Client: The target is Noggin-2 from zebrafish, with this sequence: QHHLRLRPLPSEGLPVPDLIENPDPEHDPREQDLSEKTLLKKLGSNFDANFMSIHLPAQLNASAPPELPRLPMPAELKKLDLTETPYGRRVKVGKKARRKFLQWLWMYTHCPVLYTWKDLGLRFWPRYIKEGNCFSERSCSFPEGMSCKPVKAVTKTFLRWYCQGFMRQKYCTWIQVQYPIISQCKCSC

The starting design is a 67-residue minibinder: SKEELRAELRKLFMELNDYFVDGESSDPKKLKAIVQKIIEVFAKWSEYGGSDSEFEDPFEFAKAIVQ

Predicted complex (target, then binder):
Amino acid sequence: QHHLRLRPLPSEGLPVPDLIENPDPEHDPREQDLSEKTLLKKLGSNFDANFMSIHLPAQLNASAPPELPRLPMPAELKKLDLTETPYGRRVKVGKKARRKFLQWLWMYTHCPVLYTWKDLGLRFWPRYIKEGNCFSERSCSFPEGMSCKPVKAVTKTFLRWYCQGFMRQKYCTWIQVQYPIISQCKCSC
Amino acid sequence: SKEELRAELRKLFMELNDYFVDGESSDPKKLKAIVQKIIEVFAKWSEYGGSDSEFEDPFEFAKAIVQ
């Protein structure tokens, strides 16, 4: 049994490169290498349907990337009493204007993780992974200059089709590899 | 100066994000202080040479509060 010890290097962002690979009939797994029963047993308790799928998920066929939904602001923020200035003067500000300002603050500073399904290709099993990315369409600060960056990830184990040898002595097998999935983002420099 | 206000705003926006991302418990006084400081800096920003048209709504609100 062959084990390849692969782990991502530490970095500011996810260290995982684009995993899309060109087809290669000589090195790709064959039908006999893709027994679901055998590979589920080999992966064992590492299989997690929340983050990986053997079959094409419906969300991957979406025609457009998901947009950040307009999330309601936390109740804690809604409840703020902003009828006085920091200098103690009382100012009549309409409830509508206050809510609009607080909603803008929330939307501008919030760093959600956006999850999408990714097709890892023939040399990974399960083939599809749920990948997280930090929202990056705009600065999370004013003035501009800060962006949402990953700060936590959960590590999931997959199988990677790995071949070694030369010419007629090629030997290929499924090995376990680890893949970090972003789980939390934070506004950072 | 305006550069000092820019630096303060950036710091305050980071503090607001940290409050919701890294905070373990609710602290309404801390949240209020952060938001009030943001409002104060926006109001001072508008005094330094007019408003930034890109963010008129926040500056309009801050002007109304600080009068």

Where does it sit?

Consultant: Its three helices lie against the target helix bearing Phe101, Trp104 and Leu105, and reach the target loops around Leu82 and Phe142 and a strand at Lys186. All structures and outcomes here are computed predictions, not measurements.

Client: Binder Ile39 touches target Leu82 and Phe101, binder Trp45 rests on target Phe142 and Pro143, and binder Val66 grazes target Thr85 and Arg89. Tell me whether I39W/W45V/V66D leaves predicted binding better or worse.

Consultant: Worse, and the binder shifts. The new tryptophan reaches target Val91 and Val93 as well, but the valine has no stable contact and the aspartate lands near target Glu144. Crowding or charge repulsion could be responsible, though the changes can't be separated. The starting design remains the parent, the best so far, on which each mutant is built.

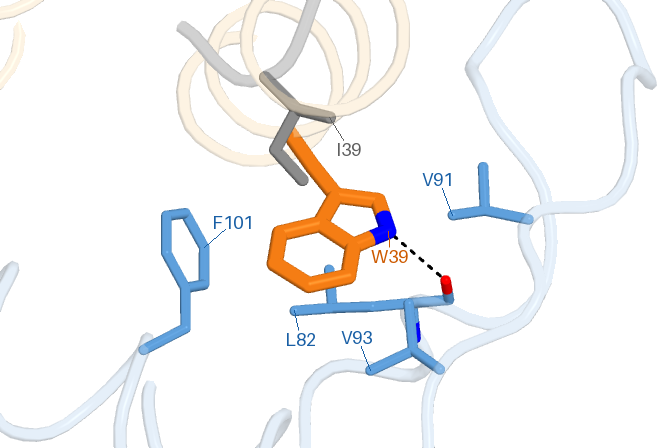
I39W, with the old side chain in gray, the new one in orange, and target Leu82, Val91, Val93 and Phe101 in blue. In every panel, a dashed line is a polar contact in that particular model; the text follows the consensus of the predictions, so the two can differ.

Client: Binder Pro58, in helix 3, touches target Phe101 and Trp104. Claim: the P58F mutant binds better than the parent. Agree or disagree?

Consultant: Agree, it is predicted to bind better, and becomes the parent. Phenylalanine keeps both contacts and adds target Lys100. A larger nonpolar side chain probably covers this face of the target helix more fully.

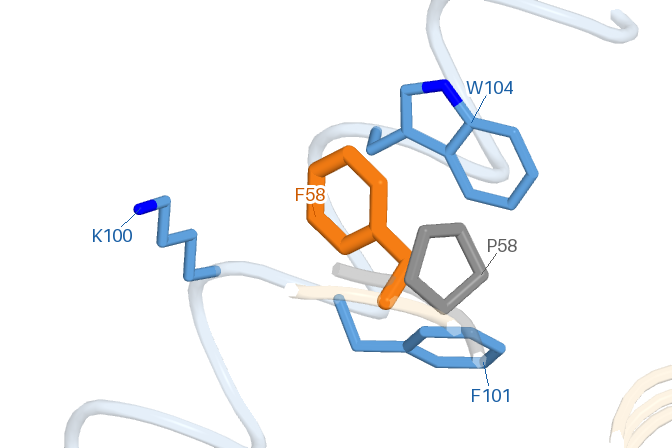
P58F beside target Lys100, Phe101 and Trp104.

Client: Binder Phe55, in a loop, lies against target Trp104, Tyr108 and Phe142. True or false: F55H would boost affinity.

Consultant: True, predicted affinity goes up, so the change is kept. Histidine still meets target Trp104 and Phe142, but not Tyr108. A smaller, more polar ring may suit this loop, though the contacts don't explain the gain.

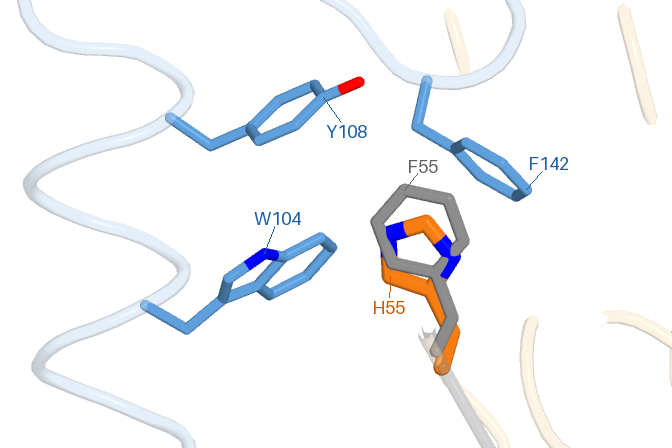
F55H with target Trp104, Tyr108 and Phe142.

Client: Binder Gln36, in helix 2, hydrogen-bonds to the backbone of target Glu84. Is binding lower or higher after Q36H?

Consultant: Neither; it is modelled as essentially the same, and the parent stays. Histidine keeps that bond and leans on target Leu82 and Pro86, while binder Ile39 loses target Leu82, perhaps an even trade.

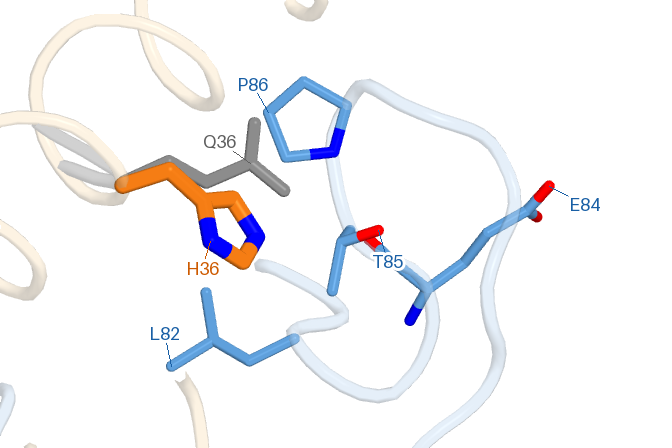
Q36H near target Leu82, Glu84, Thr85 and Pro86.

Client: Binder Phe13, in helix 1, nestles among target Trp104, Leu105, Tyr108, Thr109, Ser141 and Phe142. Hypothetically, would F13H make binding worse or better?

Consultant: Neither, by prediction, so it isn't kept. Histidine hydrogen-bonds to target Thr109 and the backbone of target Tyr108 and Phe142, which may offset the nonpolar contact lost with target Trp104 and Leu105.

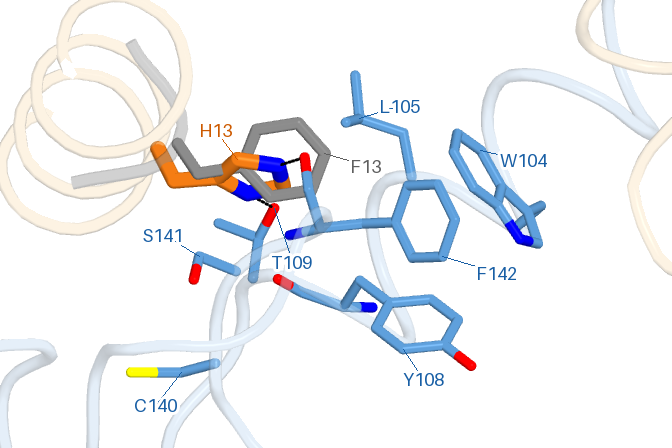
F13H among target residues including Trp104, Tyr108, Thr109 and Phe142.

Client: Binder Ser25, in a loop, has no lasting target contact. Tell me whether S25A leaves binding better or worse.

Consultant: Neither; predicted binding looks about equal, and serine stays. Alanine doesn't engage the target either, so the hydroxyl probably matters little.

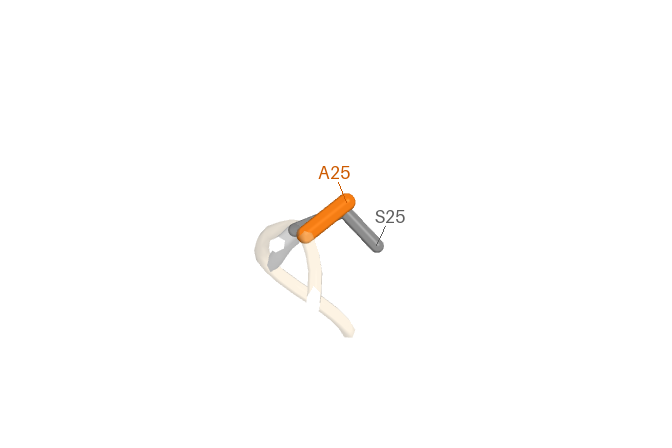
S25A, with no target residue close enough to draw.

Client: Binder Phe58 covers target Lys100, Phe101 and Trp104. Claim: the F58M mutant is a better binder. Agree or disagree?

Consultant: Disagree; it is computed to be about equal, so the parent stands. Methionine reaches the same residues, suggesting that nonpolar bulk matters here more than an aromatic ring.

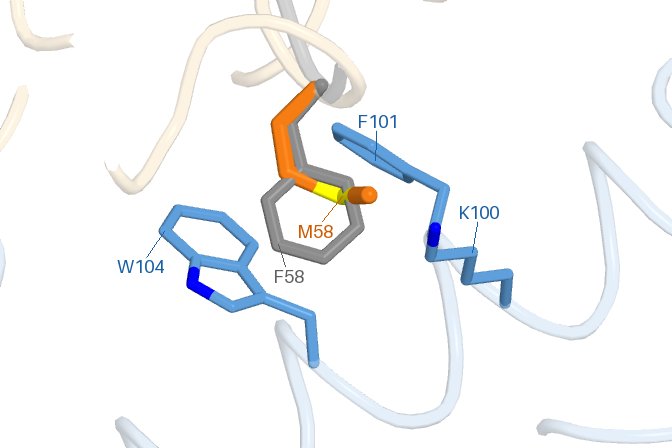
F58M beside target Lys100, Phe101 and Trp104.

Client: Binder Phe61, in helix 3, contacts target Val93, Ala97, Arg98 and Phe101. True or false: F61I would raise affinity.

Consultant: False; predicted affinity goes down, and the change is dropped. Isoleucine retains only target Ala97 and Phe101. It is probably too short to fill the ring's space, and its branching is less suited to a helix.

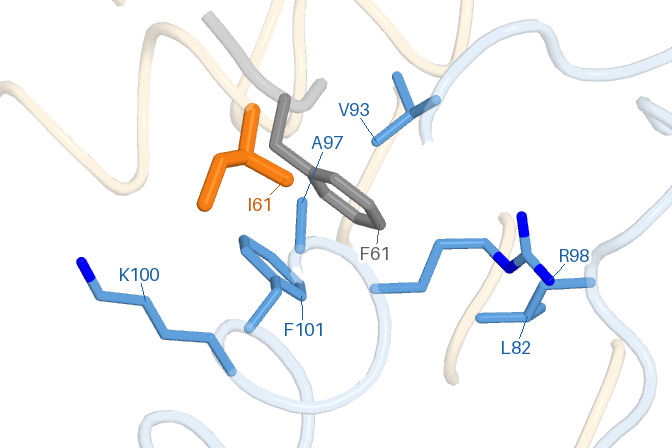
F61I among target residues including Val93, Ala97, Arg98 and Phe101.

Client: Binder Ile39 touches target Leu82 and Phe101, binder Gly50 has no regular target partner, and binder His55 meets target Trp104 and Phe142. Is binding lower or higher after I39L/G50D/H55F?

Consultant: Lower, in the prediction, so none is kept. The leucine and phenylalanine inherit the same partners, and the aspartate finds none. Undoing the favorable F55H plausibly contributes, but the other changes may too.

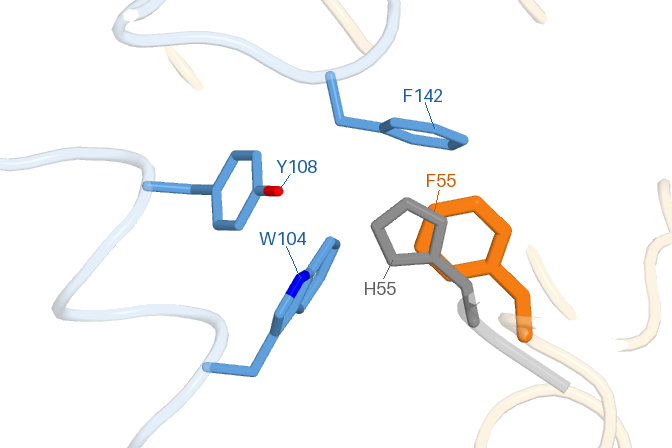
H55F with target Trp104, Tyr108 and Phe142.

Client: In helix 2, binder Gln36 bonds to the backbone of target Glu84, binder Phe42 touches target Trp104 and Phe142, and binder Trp45 touches target Phe142 and Pro143. Would Q36H/F42M/W45Y make binding worse or better?

Consultant: Better, as modelled, and this mutant becomes the parent. The histidine keeps the bond and lies along target Leu82, Thr85 and Pro86. The methionine settles against target Phe101 and Trp104, while the tyrosine has no persistent contact. Binder His55 also gains a hydrogen bond to target Trp104. Smaller side chains at 42 and 45 may let the surfaces fit more closely, but no single change can take the credit.

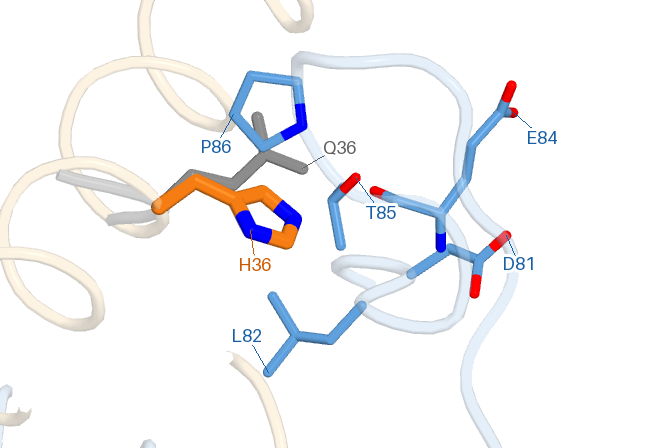
Q36H near target Asp81, Leu82, Glu84, Thr85 and Pro86.

Client: Binder Asp52, in a loop, rests against target Phe142. Tell me whether D52I leaves binding better or worse.

Consultant: Neither; expected binding is about equal, and aspartate stays. Isoleucine touches the same ring, so a greasier side chain seems to add little here.

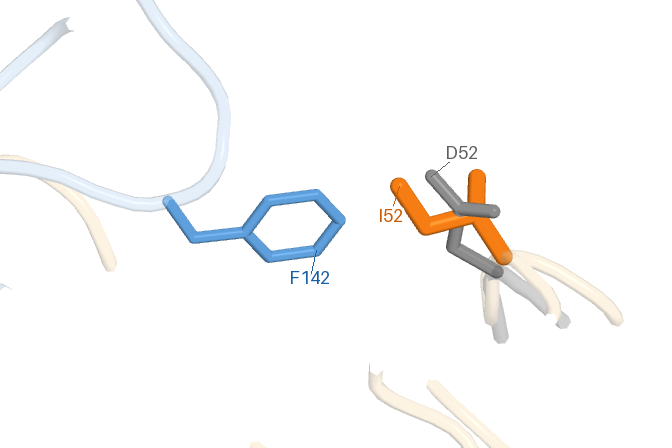
D52I next to target Phe142.

Client: Binder Phe20 contacts target Pro74, Leu77 and Trp106. Binder His36 follows the target loop from Leu82 to Pro86, and the backbone of binder Val66 bonds to target Arg89. Claim: F20I/H36P/V66Y improves on the parent. Agree or disagree?

Consultant: Disagree; it is predicted to bind far worse and is discarded. The isoleucine loses target Leu77 and the proline lets go of the loop, although the tyrosine adds a hydrogen bond to target Tyr87. Proline lacks a backbone NH and may distort helix 2, but its share of the loss isn't isolated.

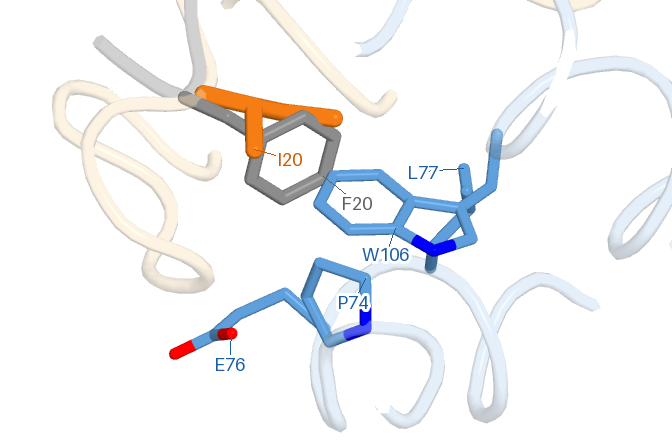
F20I with target Pro74, Glu76, Leu77 and Trp106.

Client: Binder Arg6, in helix 1, leans on target Pro143. True or false: R6E would boost affinity.

Consultant: False; predicted affinity stays level, and arginine remains. Glutamate meets the same proline, so the contact probably depends little on charge.

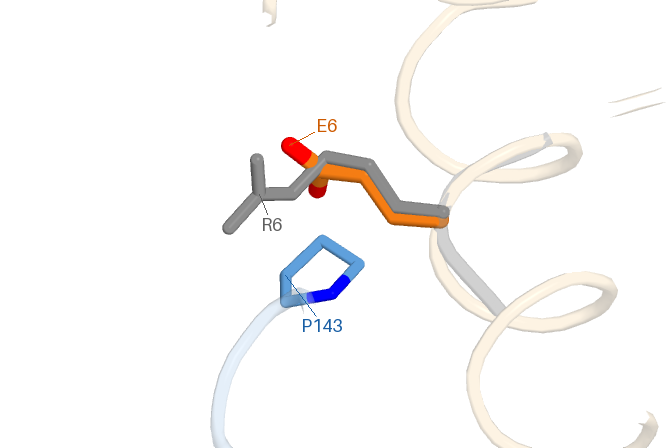
R6E beside target Pro143.

Client: Binder Leu31, in helix 2, touches target Glu76, Leu77 and Leu80. Is binding lower or higher after L31I?

Consultant: Lower, as computed, so leucine stays. Isoleucine misses target Leu80, and binder Tyr19 loses its hydrogen bond to target Glu76. Both side chains are similarly nonpolar, so shape is the likely cause.

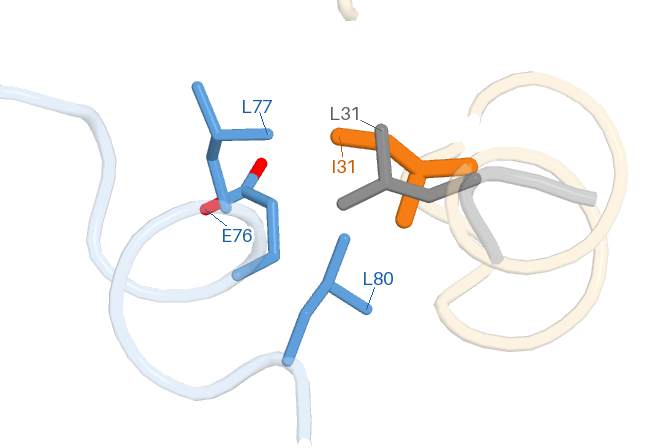
L31I with target Glu76, Leu77 and Leu80.

Client: Binder His36 touches target Leu82, Thr85 and Pro86 and bonds to the backbone of target Glu84. Hypothetically, would H36Q make binding worse or better?

Consultant: Slightly worse, by prediction, so histidine stays. Glutamine keeps the bond and target Pro86 but loses target Leu82 and Thr85. The ring seems to help modestly alongside binder Met42 and Tyr45, though it makes no clear difference without them.

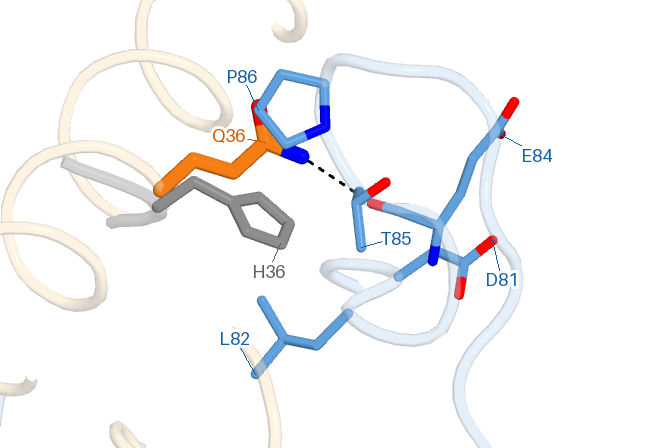
H36Q near target Asp81, Leu82, Glu84, Thr85 and Pro86.

Client: Which design comes out best overall?

Consultant: The one carrying Q36H/F42M/W45Y/F55H/P58F. It is predicted to bind far better than the start, with a confidently modelled interface. Its sequence is: SKEELRAELRKLFMELNDYFVDGESSDPKKLKAIVHKIIEVMAKYSEYGGSDSEHEDFFEFAKAIVQ

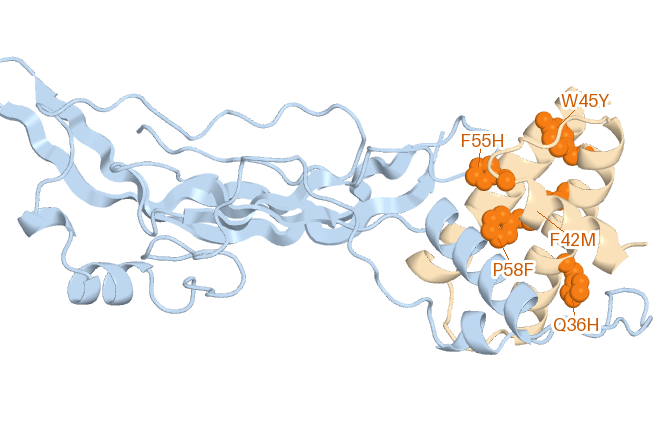
The final complex, with the target in pale blue, the binder in pale orange, and side chains that differ from the start as orange spheres.

Client: So what does this target want from a binder?

Consultant: The predictions favor broad nonpolar cover of the target helix around Phe101, Trp104 and Leu105, supplied by binder Phe13, Ile39, Met42, Phe58 and Phe61. On the binder, they favor phenylalanine or methionine at 58, phenylalanine at 61, leucine at 31 and histidine at 55, with a slight, context-dependent preference for histidine at 36. Position 13 accepts either phenylalanine or a hydrogen-bonding histidine.

Polar contacts border this patch: binder Asn17 bonds to the target backbone, binder Tyr19 to target Glu76, and binder Asp18 and Asp22 pair with target Lys186, although no mutant tests them. The changes tried at binder positions 6, 25 and 52 matter little.

The predictions argue against isoleucine at binder positions 31 and 61. Less certainly, because they appear only in combinations, they suggest avoiding proline at 36, a smaller side chain at 20, tryptophan at 39, and an acidic residue at 66 near target Glu144.